# A minibinder against a 4'-phosphopantetheinyl transferase superfamily protein

The target is a 4'-phosphopantetheinyl transferase superfamily protein from Oxalobacteraceae.

Target sequence: MTVAASLWMADIDGMADEDLPRLRDWLSASELARCGRFVRVQRQRQFVAGRILLRMALGSLLGVAPRDVELVDRPGAAPLLKAPVPRGPAPGFSIAHSGRWVACAVSAQTALGLDIEMRDPQRDLAALAAQTFDADEMAQWMALDEARRVVGFYSLWSGKEARFKLGDAAQAHRVDLPHEELSVVLCSALPLTELPRIKLVTLP

Starting binder sequence: MDFFEILDEIIDFFKNNKKNKKRKITIKDENGEEVTYDPKEYTLEQILDDLDLSRLSSRRLYKKLEKEYGDFFKV

This is the structural model for those sequences.
């Protein structure tokens, strides 16, 4: 059985500082409480952008205005969709951000795990690999020639993060999406009908 | 500053201020900008969330830090 998923992406740098209070008005009390704890304005912008983007994507999926999507923040987990109550099973979704980019994936039919990572060749990738890769992943990475090691690292890293965020699914179906700056990996519990296209949007 | 350098600064701060939570920690974030936290108002989890270090990769190092210095954060 194959199913559909959509992937939405926005550039946080396109969100003006003067828009932040207006966009915060869309957020639930639990989201505002978490956002209010952030010291760094950049982190506040990332958080708000992700929650607005998710509302846009879920609104489109569920046939409601984005502002009518109600989310409840959960510590250490994806938010809970409180409203609208879907007629069938709850939709799958996942949010990720890296640098200036925020992304989310949504599906009416499958659980999802999404990760995006800005590739940074200046980072000590060997140290990170030593702490995070298992023996098979390390062997795959070390087999790459030097020109491919940065891209290869982030492919493995995003795969691990996306698989983790998918949760306890019996199978994980991985797709990699091309992007100039990012490693983009989407995992789903059911195989996808087609490779999702990245929908680049501007936040309202 | 990379992820491990930021964690090392947090660890060093808490090692040097283990008994006195009135001192603030100042670290450089991933963009090189300074940010300051008051450990009387912020837990380790909240600091890591603000620094965007709560992902899977951070969880293994976070567990090590919590094991070594968890008593400092349970007050």
């Amino acid at each position: 059985m194959t199913v559909a998923a959509s992937l939405w992406m926005a550039d946080i740098d396109g969100m003006a500082d003067e828009d932040l209070p207006r966009l915060r008005d869309w957020l639930s009390a639990s989201e505002l409480a978490r956002c209010g704890r952030f010291v760094r304005v950049q982190r506040q912008r990332q958080f708000v952008a992700g929650r607005i983007l998710l509302r846009m994507a879920l609104g489109s999926l569920l046939g409601v205005a984005p502002r009518d999507v109600e989310l409840v923040d959960r510590p250490g987990a994806a938010p809970l969709l409180k409203a609208p109550v879907p007629r069938g099973p709850a939709p799958g979704f996942s949010i990720a951000h890296s640098g200036r980019w925020v992304a989310c994936a949504v599906s009416a039919q499958t659980a999802l795990g999404l990760d995006i990572e800005m590739r940074d060749p200046q980072r000590d990738l060997a140290a990170l690999a030593a702490q995070t890769f298992d023996a098979d992943e390390m062997a795959q990475w070390m087999a790459l020639d030097e020109a491919r090691r940065v891209v290869g690292f982030y492919s493995l890293w995003s795969g691990k993060e996306a698989r983790f965020k998918l949760g306890d699914a019996a199978q994980a179906h991985r797709v990699d999406l091309p992007h100039e700056e990012l490693s983009v990996v989407l995992c789903s519990a059911l195989p996808l009908t087609e490779l999702p296209r990245i929908k680049l949007v501007t936040l309202p | 500053m990379d992820f491990f350098e930021i964690l090392d600064e947090i660890i060093d701060f808490f090692k040097n201020n283990k008994k006195n939570k009135k001192r603030k920690i100042t670290i450089k974030d991933e963009n090189g900008e300074e940010v300051t936290y008051d450990p009387k108002e912020y837990t380790l989890e909240q600091i890591l969330d603000d620094l965007d270090l709560s992902r899977l990769s951070s969880r293994r190092l976070y567990k090590k830090l919590e094991k070594e210095y968890g008593d400092f954060f349970k007050v």

All structures and changes in binding described here are predictions of a computational model, and none has been observed in an experiment.

## The second helix and the loop after it

The first variant carries p.Asp52Leu and ranks lower than the starting design, which remains the template, the best design so far and the one on which each edit is made. Binder Asp52 sits in a loop, where it lies against target His97 and forms a hydrogen bond with it. Leucine has a similar shape but no polar side-chain atoms, and it finds no lasting partner.

The binder shifts, gaining salt bridges to target Arg40 and Arg43 while losing contacts with target Val39 and the backbone of Arg37. Position 52 probably needs a side chain that hydrogen-bonds to the target.

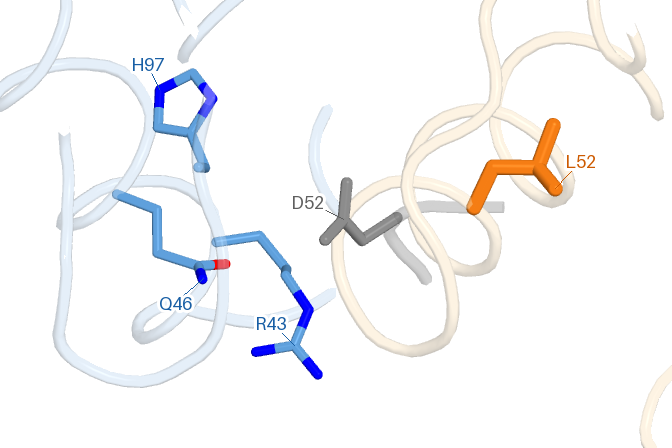
The edit p.Asp52Leu, with the old side chain in gray, the new one in orange, and target Arg43, Gln46 and His97 in blue. Each close-up shows one of several predicted models, with close polar atoms joined by dashes; a bond that most other predictions lack is treated as absent in the text.

With p.Asp50Leu, the design is a far poorer predicted binder, and the edit is dropped. Asp50, in the binder's second helix, nestles against the target loop of Phe38, Val39 and Arg40 and hydrogen-bonds to the backbone at Val39 and Arg40. A carboxylate is well suited to accepting hydrogen bonds from backbone amides, which a leucine side chain cannot do. The variant cannot be placed reliably on the target, so its contacts are unknown, but the loss of an anchor is a likely explanation.

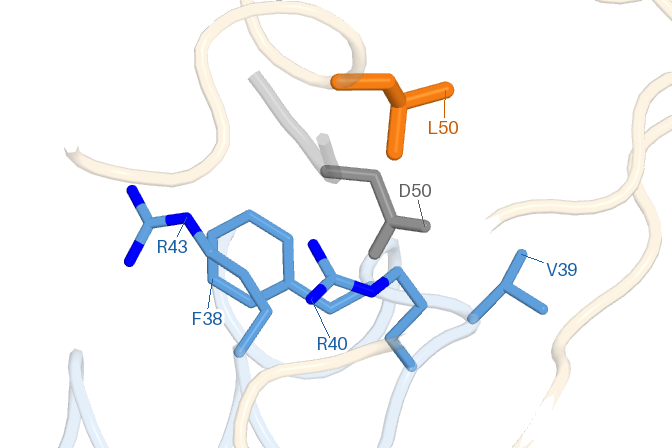
The p.Asp50Leu variant laid onto the template's pose, with target Phe38, Val39, Arg40 and Arg43.

## The first helix and the strand region

The edit p.Phe4Tyr leaves the ranking about level and is not carried forward. Phe4, in the binder's first helix, rests on target Leu128 and Gln131, and tyrosine meets the same residues. The aromatic ring appears to supply the contact, with little gained or lost through the added hydroxyl.

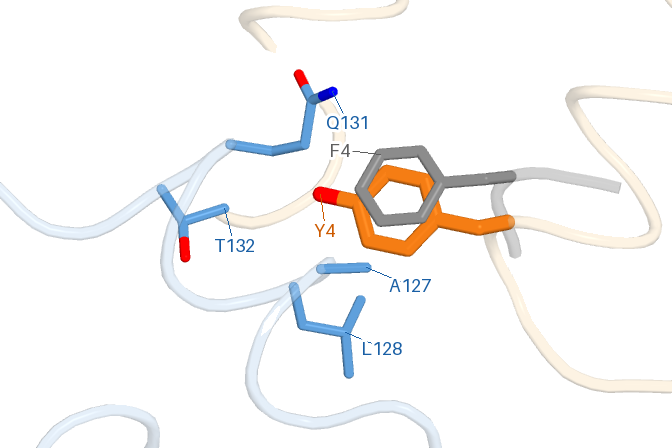
The edit p.Phe4Tyr beside target Ala127, Leu128, Gln131 and Thr132.

A variant with p.Glu30Gln ranks about the same as the template, which stays in place. Binder Glu30 reaches from a loop to form a salt bridge with target Arg40, whereas the neutral glutamine only grazes that arginine. The charge pair seems dispensable, perhaps because binder Asp29 also pairs with the same arginine in the template.

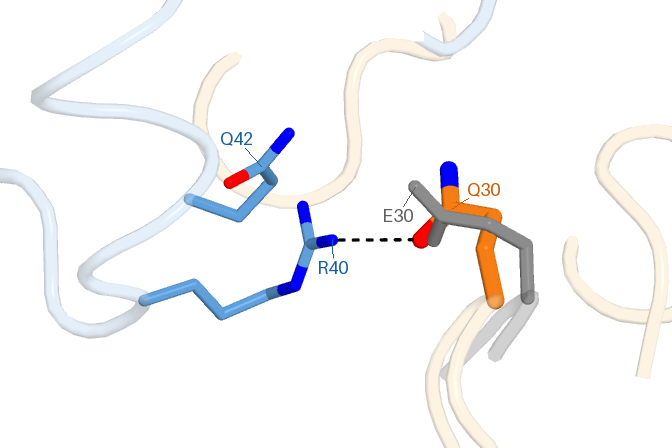
The edit p.Glu30Gln with target Arg40 and Gln42.

The p.Tyr37Lys variant ranks far lower and is set aside. Tyr37, on the binder's second strand, lies against target Val39, an aromatic ring meeting a small hydrophobic side chain. Lysine holds no stable contact with the target, and the binder moves. Its Met1 and Asp2 now reach target Gln46, while its Asp29 parts from target Arg40 and its Phe4 from target Gln131. A flexible, charged chain is probably a poor substitute for the ring beside valine, although the ring may also support the binder's own fold.

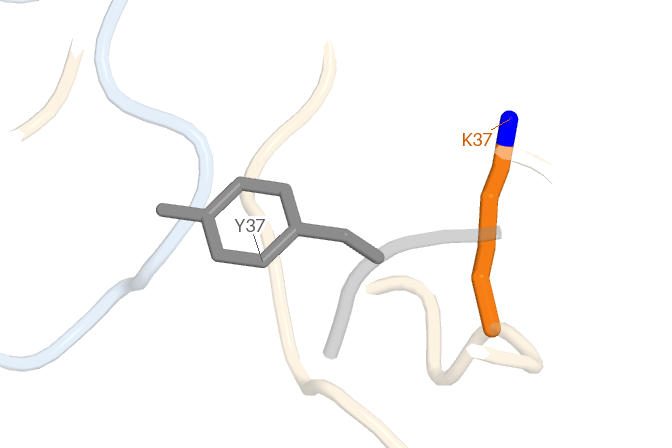
The edit p.Tyr37Lys, with the old binder laid onto the new pose and no target residue near enough to be drawn.

After p.Tyr42Leu, predicted binding is essentially unchanged, and the template keeps its tyrosine. This binder loop residue leans on target Arg37 and Val39 and hydrogen-bonds to the Arg37 backbone. Leucine only brushes those residues, while binder Asp50 gains a salt bridge with target Arg40. Either the tyrosine's hydrogen bond contributes little or the new charge pair offsets its loss.

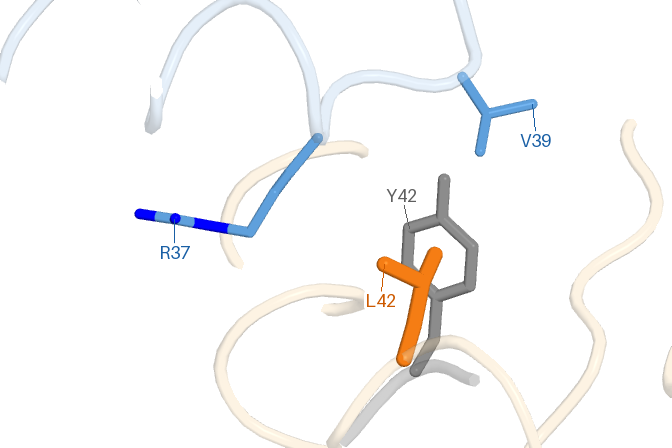
The edit p.Tyr42Leu next to target Arg37 and Val39.

## The second and third helices and their adjoining loops

The edit p.Arg60Tyr gives a comparable predicted binder and is not adopted. Arg60, in the binder's third helix, touches target Thr132 and hydrogen-bonds to its backbone, but it also sits near the positive charge of target Lys160. Tyrosine makes no persistent contact. Relief from charge repulsion may balance the lost bond, or the position may simply matter little.

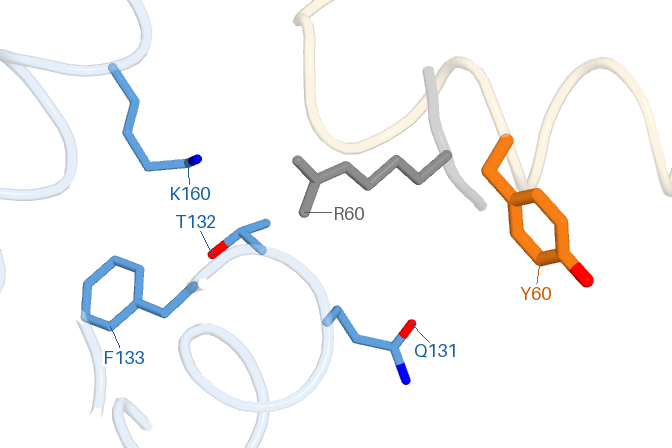
The edit p.Arg60Tyr with target Gln131, Thr132, Phe133 and Lys160.

With p.Tyr42His, the ranking again holds steady, and the template is retained. Histidine keeps the binder's contact with target Val39 but gives up the tyrosine's contact and hydrogen bond with target Arg37. Elsewhere, binder Arg55 gains a salt bridge to target Asp115. Together with the leucine variant, this suggests that the design can do without the bond to the Arg37 backbone.

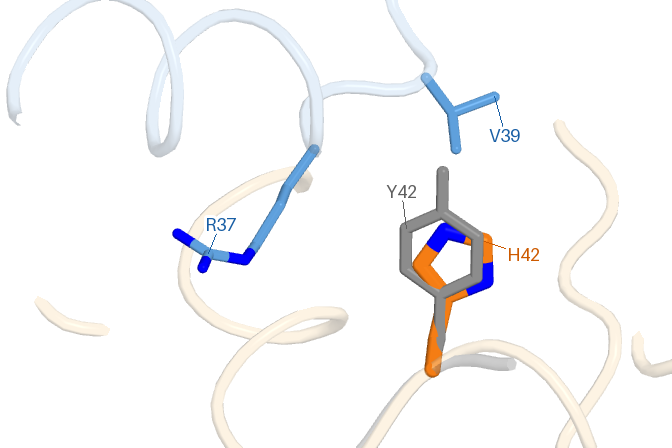
The edit p.Tyr42His beside target Arg37 and Val39.

The edit p.Asp50Asn makes a poorer predicted binder, so aspartate stays. Asparagine still hydrogen-bonds to the backbone of target Val39 and Arg40, but it now rests against target Arg40 and Arg43 and no longer against Phe38 and Val39. As the binder shifts, its Phe3 and Phe4 find new partners and its Glu30 loses the salt bridge to target Arg40.

The penalty is smaller than with leucine. That order suggests that hydrogen bonding does part of the work at position 50, and that the negative charge also counts beside this arginine-rich stretch of the target.

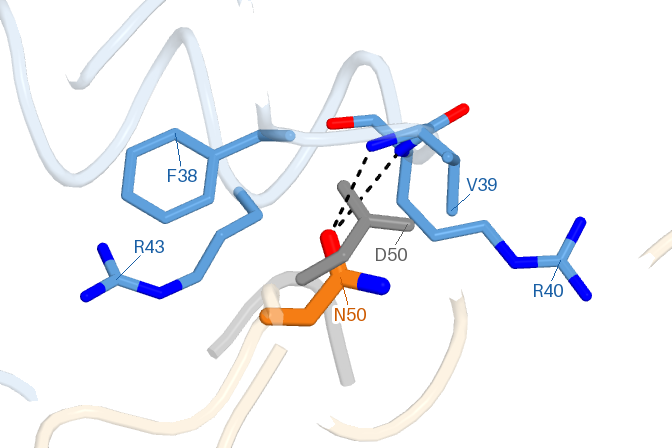
The edit p.Asp50Asn with target Phe38, Val39, Arg40 and Arg43.

The p.Leu56Val variant ranks alongside the template and does not replace it. Binder Leu56, in a loop, lies against target Lys160, Glu161 and Phe164, and its backbone hydrogen-bonds to Glu161. The shorter valine retains that bond and the packing against Phe164. Meanwhile binder Asp2 pairs with target Arg123, and binder Phe4 reaches target Trp157. A smaller hydrophobic side chain seems sufficient here, possibly helped by those gains.

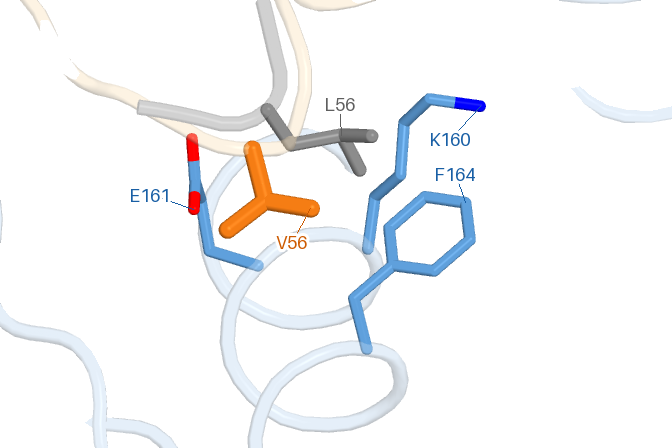
The edit p.Leu56Val near target Lys160, Glu161 and Phe164.

Introducing p.Asp52Thr sends the design far lower in the ranking, and the edit is discarded. The aspartate's hydrogen bond to target His97 disappears, and threonine makes only glancing contact with target Arg43. The binder settles differently, with new contacts from its Phe3 and Phe4, while its Tyr37 leaves target Val39.

Threonine is polar, yet like leucine it forms no hydrogen bond to the target here, so polarity alone appears insufficient. Its branching close to the backbone may fit this loop badly, though the contacts do not establish why it fares so poorly.

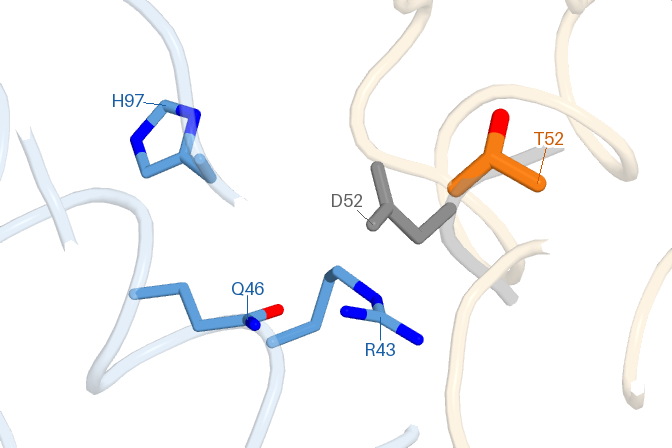
The edit p.Asp52Thr with target Arg43, Gln46 and His97.

## The binder's loops in and around the interface

The edit p.Glu30Asp has no clear effect on the ranking and is left behind. It keeps the negative charge on a shorter side chain, which loses the salt bridge to target Arg40 and finds no other steady partner. Binder Asp2 picks up a contact with target Arg123. As with glutamine, the result suggests that the salt bridge from position 30 is optional.

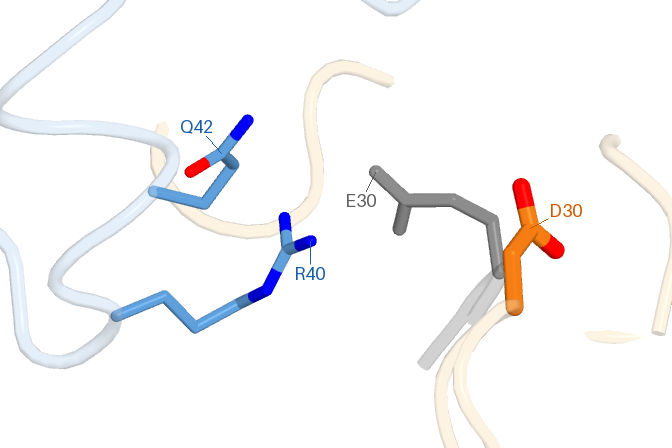
The edit p.Glu30Asp beside target Arg40 and Gln42.

A variant with p.Gly70Pro ranks higher and becomes the template. Neither glycine nor proline at this binder loop position holds a contact with the target, and the gains lie elsewhere. The backbone of binder Leu51 now hydrogen-bonds to target Arg40, and binder Leu56 meets target Arg123 and Leu128. Proline restricts a backbone that glycine leaves very flexible, so it may steady the binder in a shape that fits better. That mechanism is an inference, since no direct contact accounts for the improvement.

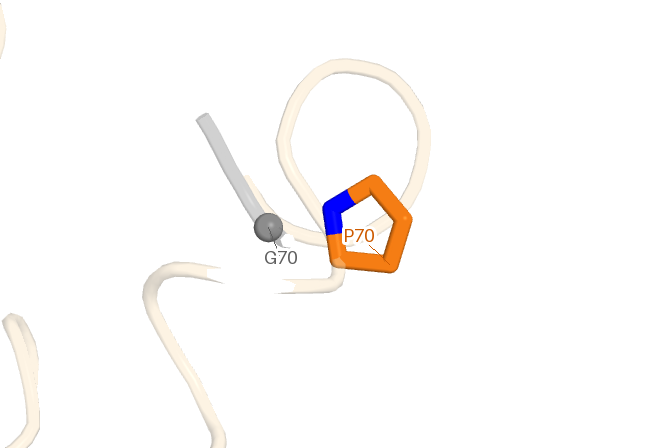
The edit p.Gly70Pro, with no target residue close enough to be drawn.

On the template containing Pro70, p.Tyr42Asp yields a poorer predicted binder and is not kept. Aspartate loses the tyrosine's contacts with target Arg37 and Val39 and forms no salt bridge with that arginine. The backbone of binder Glu41 also lets go of target Arg37, and binder Leu56 parts from target Arg123.

Leucine and histidine, tolerated on the earlier template, both keep at least a light touch on target Val39. Position 42 may therefore need some bulk beside the valine, which a short, charged side chain supplies poorly.

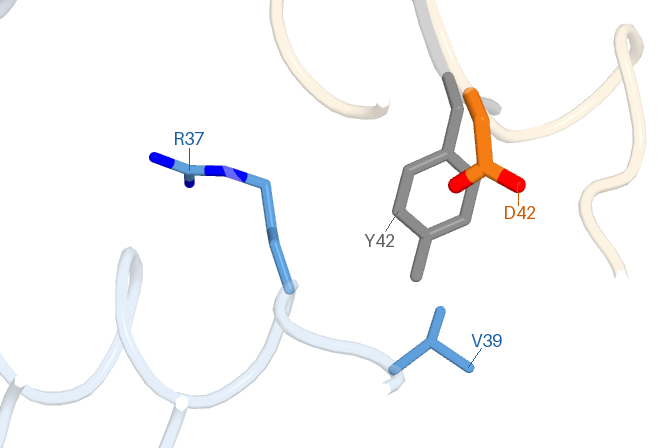
The edit p.Tyr42Asp with target Arg37 and Val39.

With p.Ser57Met, the design is a better predicted binder, and the edit joins Pro70 in a new template. This binder loop position has no sustained contact with the target as either serine or methionine. The change seen elsewhere is a loss, that of the hydrogen bond from the backbone of binder Glu41 to target Arg37, so the contacts do not explain the gain. The longer, hydrophobic methionine might improve packing within the binder, but this is conjecture.

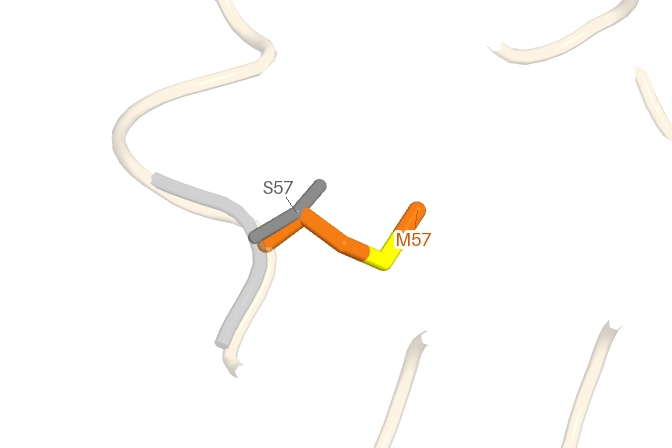
The edit p.Ser57Met, with no target residue near enough to appear.

The p.Asp52Ser variant ranks about level with this template, which keeps its aspartate. In the current template, binder Asp52 lies against target Arg43 and hydrogen-bonds to target Gln46 and His97. Serine bonds to target Arg40 and Gln46, while binder Arg55 loses its hydrogen bond to target Ser98.

Unlike leucine and threonine, serine maintains hydrogen bonds to the target. This suggests that a small polar residue able to make them matters more than the particular bond to target His97. The comparison is imperfect, because the other substitutions are made on the starting design.

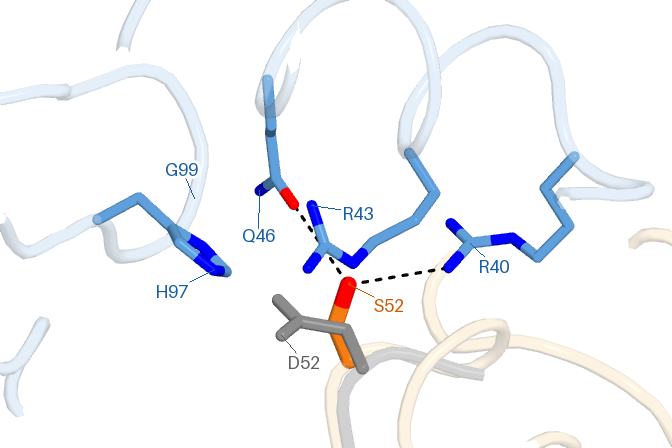
The edit p.Asp52Ser among target Arg40, Arg43, Gln46, His97 and Gly99.

## The interface as a whole

The best design overall carries p.Ser57Met/p.Gly70Pro. It ranks far higher than the starting design, and its interface is predicted with confidence.

Final binder sequence: MDFFEILDEIIDFFKNNKKNKKRKITIKDENGEEVTYDPKEYTLEQILDDLDLSRLMSRRLYKKLEKEYPDFFKV

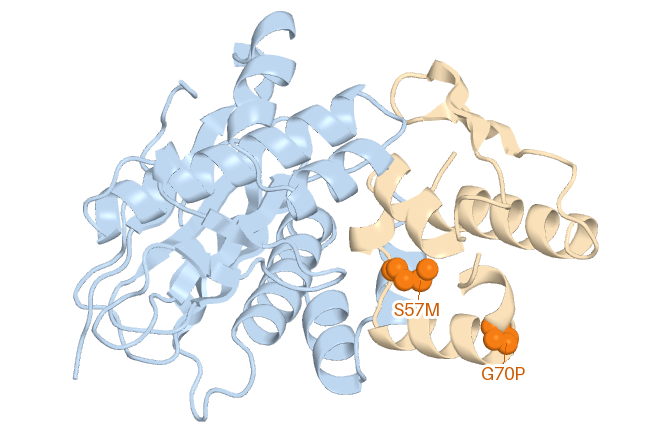
The whole final complex, with the target in pale blue, the binder in pale orange and the side chains of p.Ser57Met/p.Gly70Pro as orange spheres.

The predictions favor a binder that grips the target loop from Phe38 to Arg40 and the polar residues nearby. Binder position 50 does best with aspartate, which bonds to that loop's backbone, and position 37 with its aromatic ring against target Val39. Position 52 suits a small hydrogen-bonding residue, aspartate or serine, while position 42 accepts tyrosine, histidine or leucine. The final model also has salt bridges from binder Asp29 to target Arg40, binder Asp49 to target Arg34 and Arg43, and binder Arg55 to target Glu117, though no variant edits those positions.

Binder positions 4, 30, 56 and 60 tolerate the substitutions tried on the starting design. Methionine at 57 and proline at 70 are each favored without steadily touching the target, so loop positions outside the contact surface deserve attention. The choices to avoid, according to the predictions, are leucine or asparagine at 50, leucine or threonine at 52, lysine at 37 and aspartate at 42.